The target is a DUF4318 domain-containing protein from Eubacteriales, possibly a single domain of it.

Target sequence: MKKELIIFQDTHPKNQTEIKKSIEHFCREHSLEYRFLPQKGAVCFYMDGEFYKTKIEKETLDGPAYWMIRCQCQPRAAKA

Starting antibody Fv, with heavy (HC) and light (LC) chains each numbered sequentially: VH: EVQLVESGGGLVQPGKSLKLSCEASGFKFKDYSMHWVRQAPGRGLESVAYIRSNGKTKKYADAVKGRFTVSRDNAKNLLFLQMNILKSEDTAMYYCARDNNPFYYWGQGTMVTVSS VL: DIQMTQSPSSLPASLGDRVTINCQASQDTEGFLNWYQQKPGKAPKLLIYYASELADGVPSRFSGSGSGRDSSFTISSLESEDIGSYYCQQSLLFYTTFGPGTKLEIK

A model of the two together, with the target as the first chain:
């Protein structure tokens, strides 16, 4: 069973910096430990010792569009 | 500017208690986990205690478990270490550090000497 | 718990030398491995985080590398201000541990 966190917001998080700010704000508001990996591409981070990868999604229903930062808990890759 | 200032160290006899304080300024103290790290004279760094930003999760080194209690007052920007049943091996400089993973900011330390 | 070792424990070197300090962890640190400098009578100062990232304001002569359980710290050209002790630290989980330290001395 996979854990998942979804952050909803009205604005497009256009780059890594904006995605990290949104995740950081969420973690601070909920007193969660977090650690970002310094890599290019999709934002990846640890939250309370578990690894997460992010995906940015847009939802359009009746009304203004909104954005989701979907943080999916992933198992750590096998280590040598 | 971020500052951490420890106080409360001193000379005590074995079996007695001390309470250390760390006063934080220049940042939102409530947003950060905090650590106590000690260093015995001529020795290396040793992690002593950890407390989560909301104060609800704590961890201790085995050598101090059951004797030391970490706590915080987020309204007053204070971190504490209550040290009970002190032993000579607790003699050390005690630092507080802010957890940014890693520790960018450290206090100057406060010296605790446990000697009869 | 993750046990940390460092080698050498004491390192005499000359100005301008390339200096390397090694650190081993008892298990994979996932890259959460940091390096600190401590000068006599002072609090530790962060130099390297996440194995190889240079902390703000740290001179480029300092570097780190490594993966899994093995990491190293290098000073490319030793300067007189670099004397002091150096510690590796694992920070994979919230409970962190430090290596025993390496005392760097200039001949």
């Amino acid at each position: 069973m996979k854990k998942e966190l979804i952050i909803f917001q009205d604005t497009h998080p256009k780059n890594q910096t904006e995605i990290k700010k949104s995740i950081e704000h969420f973690c601070r508001e909920h007193s969660l430990e977090y650690r970002f990996l310094p890599q290019k591409g999709a934002v990846c981070f640890y939250m309370d010792g578990e690894f997460y990868k992010t995906k940015i999604e847009k939802e359009t229903l009746d009304g203004p569009a909104y954005w989701m930062i979907r943080c999916q808990c992933q198992p750590r890759a096998a280590k040598a | 500017e971020v500052q951490l200032v420890e106080s409360g160290g001193g000379l005590v006899q074995p079996g007695k208690s001390l309470k250390l304080s760390c006063e934080a300024s220049g940042f939102k103290f409530k947003d950060y986990s905090m650590h106590w790290v000690r260093q015995a004279p001529g020795r290396g760094l040793e992690s002593v205690a950890y407390i989560r930003s909301n104060g609800k999760t704590k961890k201790y080194a085995d050598a101090v478990k059951g004797r030391f209690t970490v706590s915080r007052d987020n309204a007053k920007n204070l971190l504490f270490l209550q040290m009970n049943i002190l032993k000579s091996e607790d003699t050390a400089m005690y630092y507080c550090a802010r957890d940014n993973n890693p520790f960018y900011y450290w206090g100057q330390g406060t010296m605790v000497t446990v000697s009869s | 718990d993750i046990q940390m070792t460092q080698s050498p424990s004491s390192l005499p070197a000359s100005l301008g030398d390339r200096v390397t300090i090694n650190c081993q962890a008892s298990q994979d640190t996932e890259g959460f491995l940091n390096w600190y400098q401590q000068k006599p009578g002072k609090a530790p100062k962060l130099l390297i985080y996440y194995a190889s990232e240079l902390a703000d304001g740290v001179p480029s002569r300092f570097s780190g590398s490594g993966s899994g359980r093995d990491s190293s710290f290098t000073i490319s050209s030793l300067e007189s201000e670099d004397i002091g002790s150096y510690y590796c630290q694992q920070s994979l989980l919230f409970y962190t541990t430090f290596g025993p330290g390496t005392k760097l001395e200039i001949k």

All structures and binding effects described here are computed, not measured.

The first design puts lysine in place of HC Arg52, a CDR-H2 residue that hydrogen-bonds to the target's Ser31 backbone and forms a salt bridge with its Asp48. Introduce this mutation and what you get is a predicted decline in binding. No reliable pose emerges, so the starting antibody remains the working design. Keeping the positive charge is apparently not enough in these surroundings.

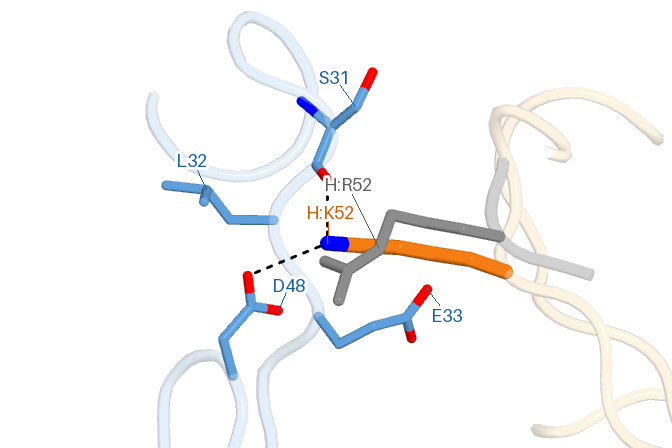
HC Arg52 to lysine near target Ser31, Glu33 and Asp48, with the old side chain gray, the new one orange and the target blue. Each close-up shows one of several predicted models, with close polar atoms joined by dashes; some don't hold up in repeat predictions, and the text doesn't count them.

Next comes histidine in place of HC Asn54, which rests against target Ser31. This likely makes the antibody a looser binder than the working design. Its placement is uncertain, though a ring may be too bulky here.

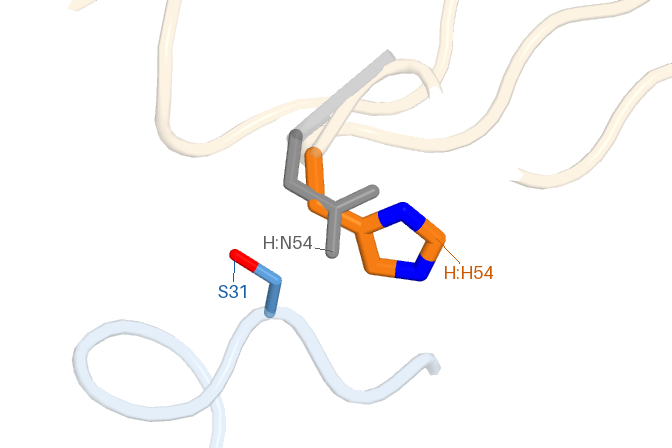
HC Asn54 to histidine beside target Ser31, overlaid on the earlier pose.

Four LC mutations arrive together: leucine in place of Phe32, arginine in place of Tyr50, glycine in place of Glu53 and phenylalanine in place of Leu93. On the target, Phe32 touches Arg35 and Tyr46, Tyr50 touches Leu37 and Pro38, Glu53 meets Pro38, and Leu93 grazes Arg35 and Gly49. The variant's predicted affinity is lower. With no dependable pose, the loss cannot be traced to any one mutation.

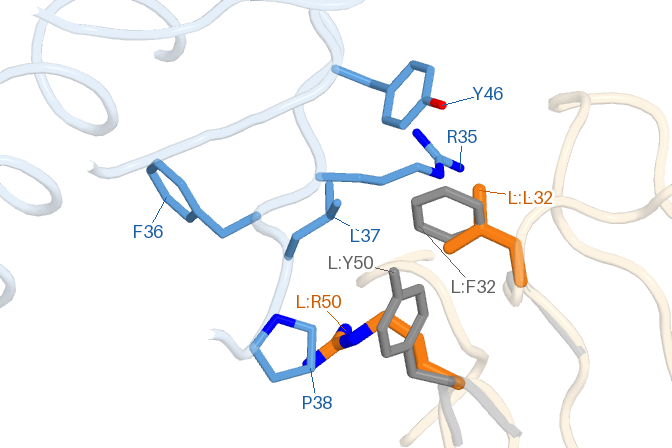
LC Tyr50 to arginine and Phe32 to leucine, overlaid on the earlier pose near target Arg35, Leu37, Pro38 and Tyr46.

In CDR-H1, HC Ser33 hydrogen-bonds to target Glu33. Put tyrosine in its place and you get a decline in computed binding. The complex is not modelled convincingly; perhaps the large ring crowds a space that suits serine.

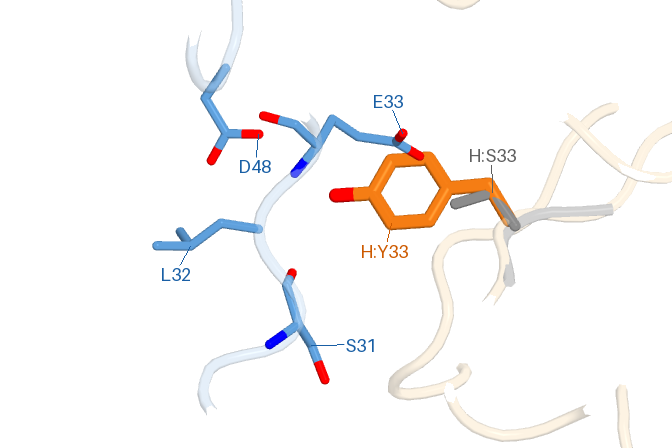
HC Ser33 to tyrosine, overlaid on the earlier pose near target Glu33 and Asp48.

The next design has glutamate in place of HC Asp31, histidine in place of HC Asn54, asparagine in place of LC Leu92 and phenylalanine in place of LC Leu93. The HC residues touch target Arg28 and Ser31 respectively, while Leu92 brushes target Arg76 and Leu93 brushes Arg35 and Gly49. The set likely makes a looser binder. No clear pose results. The histidine, already unfavorable alone, may contribute.

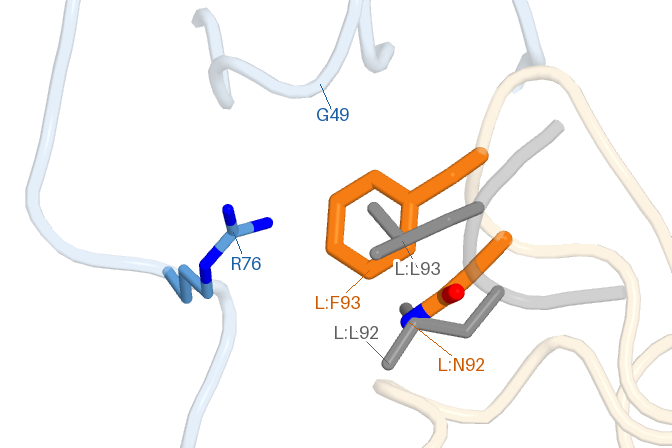
LC Leu93 to phenylalanine and Leu92 to asparagine, with target Gly49 and Arg76.

Glutamine in place of HC Asn54 keeps the amide that meets target Ser31 but lengthens its stalk. Predicted affinity is lower than the working design's. The pose is again unresolved, but both larger replacements faring poorly suggests limited room.

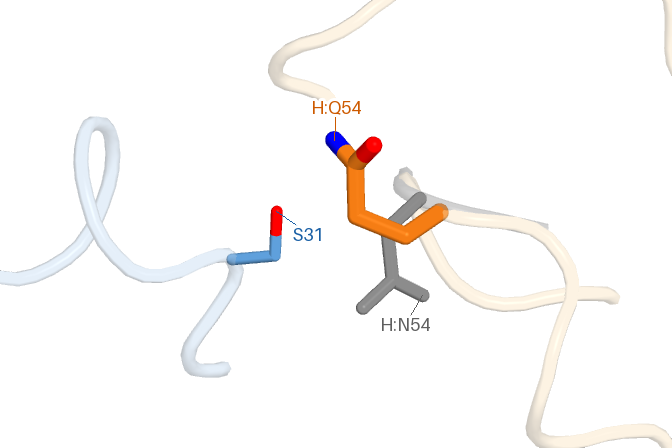
HC Asn54 to glutamine beside target Ser31, overlaid on the earlier pose.

In CDR-L1, LC Glu30 lies against target Arg76 and forms a salt bridge with it. Introduce serine in its place and modelled binding declines. There is no trustworthy pose, but a short, neutral side chain cannot supply that charge pairing, which probably explains the loss.

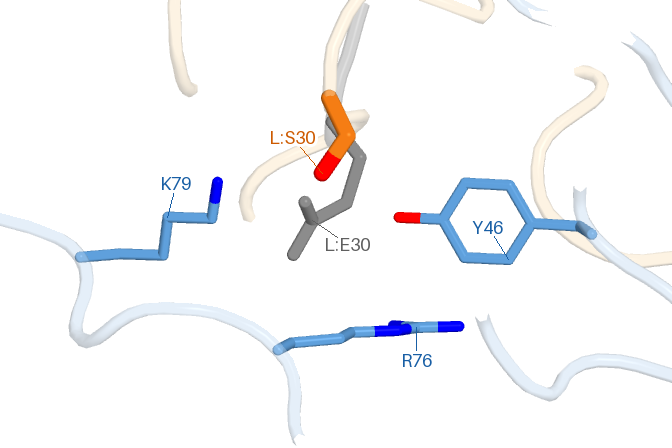
LC Glu30 to serine, overlaid on the earlier pose near target Tyr46, Arg76 and Lys79.

Tyrosine in place of LC Phe94 adds a hydroxyl to a CDR-L3 ring that contacts target Glu33, Arg35 and Asp48. This likely leaves binding neither tighter nor looser, and the working design is unchanged. Tyrosine keeps only the Glu33 contact, and its hydroxyl seems to add nothing useful.

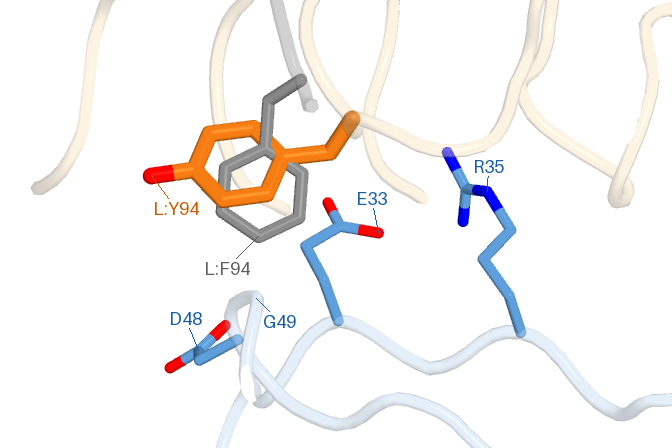
LC Phe94 to tyrosine among target Glu33, Arg35 and Asp48.

Now leucine in place of LC Phe32, whose ring sits against target Arg35 and Tyr46, is tried alone. The predicted affinity is much higher, and this becomes the working design. Leucine keeps Arg35 and exchanges Tyr46 for Leu37. LC Tyr50 now lies against target Phe36 and hydrogen-bonds to its backbone, while LC Glu53 leaves Pro38. The smaller hydrophobic side chain plausibly lets the LC settle better against this target strand. Its companion mutations probably masked the benefit earlier.

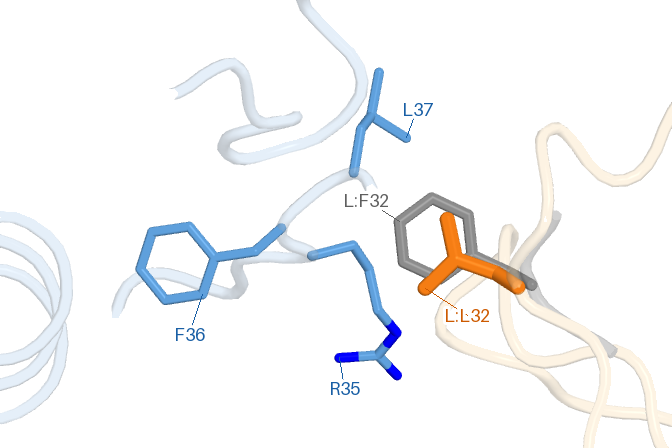
LC Phe32 to leucine, with target Arg35, Phe36 and Leu37.

Another design combines lysine in place of HC Asp31, lysine in place of HC Arg52, aspartate in place of HC Asn54 and glutamate in place of LC Leu93. The old residues contact, respectively, target Arg28, Ser31 and Asp48, Ser31, and, lightly, Arg35. Introduce all four and you get a predicted decline in binding. HC Lys31 adds a salt bridge to target Glu29. HC Lys52 keeps the Asp48 bridge and touches Glu33 but loses the Ser31 hydrogen bond. The other two keep their positions' contacts, and LC Phe94 gains target Tyr34 and Arg35. These contacts do not clearly explain the decline.

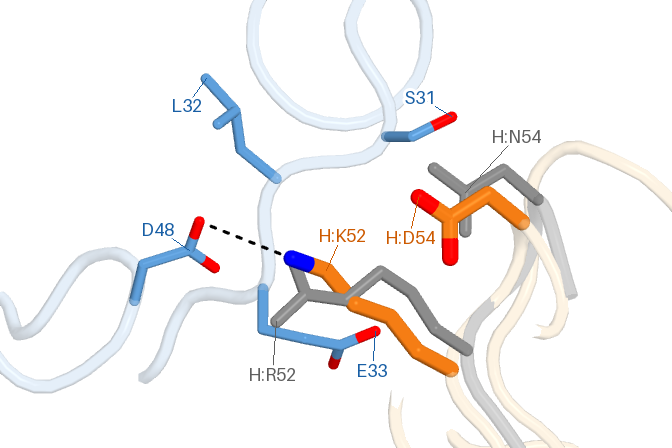
HC Arg52 to lysine and Asn54 to aspartate, near target Ser31, Glu33 and Asp48.

HC Tyr50, in CDR-H2, both leans on target Glu33 and hydrogen-bonds to it. Asparagine in its place likely makes a much looser binder. No credible pose is found. Asparagine can donate hydrogen bonds, but is probably too short to deliver this one.

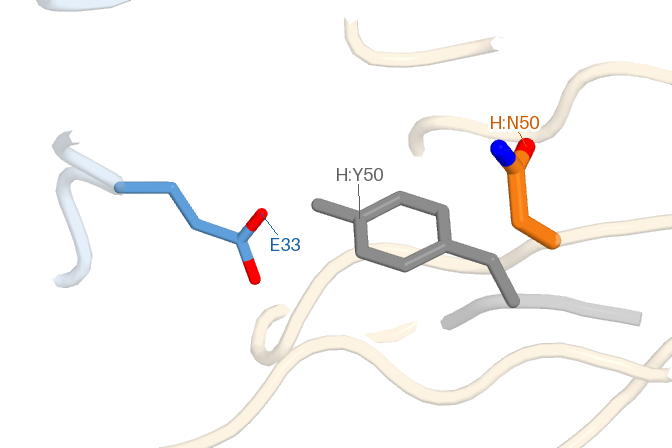
HC Tyr50 to asparagine, with target Glu33.

Tyrosine in place of HC Asp31 changes a CDR-H1 residue that touches Arg28 on a target helix. Computed affinity is higher, and the mutation joins the working design. Tyrosine lies against both Arg28 and Glu29 and hydrogen-bonds to Glu29. It seems to suit this mixed-charge patch by offering a broad surface and a donor without a charge of its own.

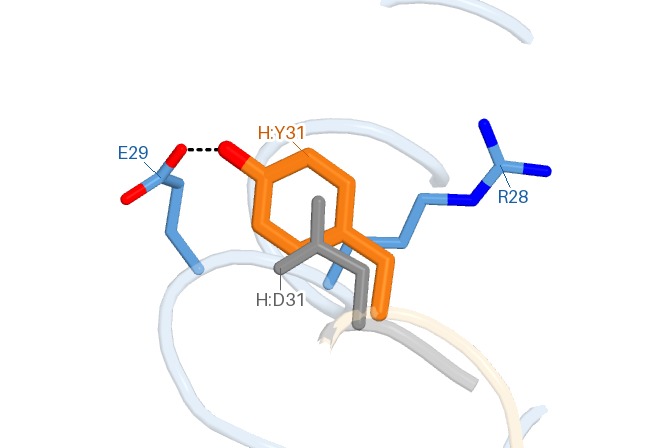
HC Asp31 to tyrosine, with target Arg28 and Glu29.

The following design places arginine at HC Ser33, isoleucine at LC Tyr50, arginine at LC Ser91 and tyrosine at LC Phe94. Ser33 and Phe94 contact target Glu33, Tyr50 engages Phe36 and Pro38, and the Ser91 backbone hydrogen-bonds to Arg35. Introduce these and predicted binding declines sharply. Without a settled pose, the cause is unclear, although isoleucine cannot make tyrosine's hydrogen bond and the arginines may crowd the interface.

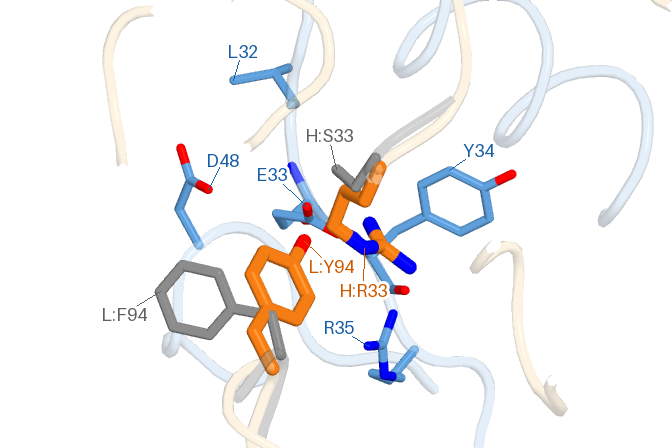
LC Phe94 to tyrosine and HC Ser33 to arginine, overlaid on the earlier pose near target Glu33, Arg35 and Asp48.

Phenylalanine in place of HC Tyr50 keeps the ring that meets target Glu33 and removes only the hydroxyl. This likely makes a far looser binder. The pose is uncertain, but together with the asparagine result, this suggests the position needs a hydrogen-bond donor held at tyrosine's reach.

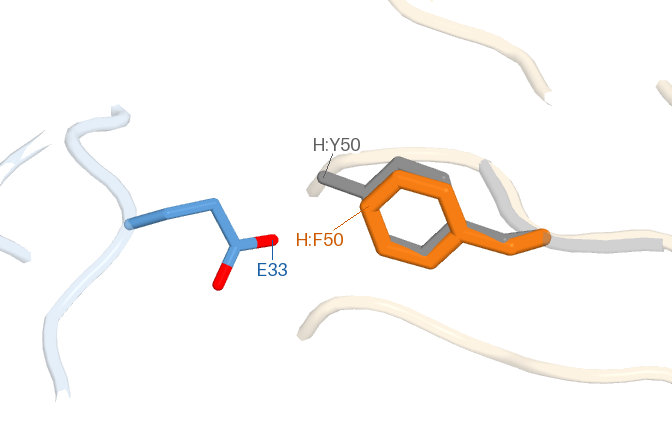
HC Tyr50 to phenylalanine beside target Glu33, overlaid on the earlier pose.

Lysine in place of HC Arg52 returns, alongside lysine in place of HC Thr57, leucine in place of HC Tyr104 and valine in place of LC Thr96. Arg52 engages target Ser31 and Asp48, Thr96 skims Arg35, and the other two have no stable target contact. Predicted affinity is much higher, and all four enter the working design.

HC Lys52 keeps both arginine interactions and adds contact with target Leu32 and Glu33, while HC Lys57 forms a salt bridge with Glu33. HC Leu104 stays off the target, and LC Val96 remains peripheral. HC Asn101 gains hydrogen bonds to target Tyr34 and Arg35. Target Glu33 loses its hydrogen bond from HC Ser33 and its packing with HC Tyr50, but also escapes the nearby like charge of HC Asp99. Better charge matching around Glu33 is a plausible explanation, though no single mutation can be credited, especially as Lys52 fared worse in other settings.

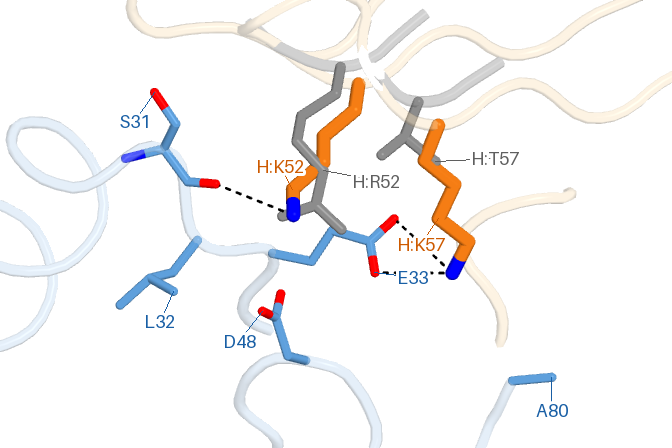
HC Arg52 and Thr57 to lysines, near target Ser31, Leu32, Glu33 and Asp48.

This design is the best overall, with a confidently modelled interface and far better predicted binding than the start. It carries HC Tyr31, Lys52, Lys57 and Leu104, and LC Leu32 and Val96.

Its sequence: VH: EVQLVESGGGLVQPGKSLKLSCEASGFKFKYYSMHWVRQAPGRGLESVAYIKSNGKKKKYADAVKGRFTVSRDNAKNLLFLQMNILKSEDTAMYYCARDNNPFLYWGQGTMVTVSS VL: DIQMTQSPSSLPASLGDRVTINCQASQDTEGLLNWYQQKPGKAPKLLIYYASELADGVPSRFSGSGSGRDSSFTISSLESEDIGSYYCQQSLLFYVTFGPGTKLEIK

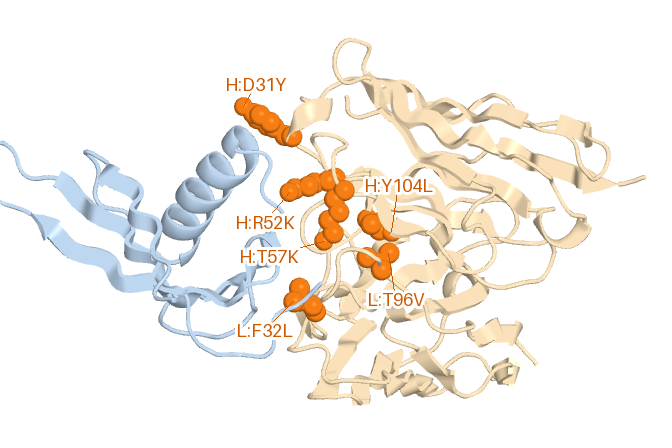
The whole complex, with the target pale blue, the binder pale orange and side chains differing from the start as orange spheres.

The predictions favor a binder centered on the target's Glu33 to Pro38 stretch. Target Glu33 and Asp48 suit the hydroxyl of HC Tyr50 and positive side chains at HC 52 and 57, with lysine at 52 favored only in combination. Target Arg35 pairs with HC Asp99 and Asn101, with leucine preferred to phenylalanine at LC 32 and either tested aromatic tolerated at LC 94. LC Tyr50 secures the target's Phe36 backbone. At the edges, the predictions favor tyrosine at HC 31 for target Arg28 and Glu29, and glutamate at LC 30 for target Arg76 and Lys79. They argue against enlarging HC Ser33 or Asn54, removing the charge at LC 30 and, above all, giving up HC Tyr50.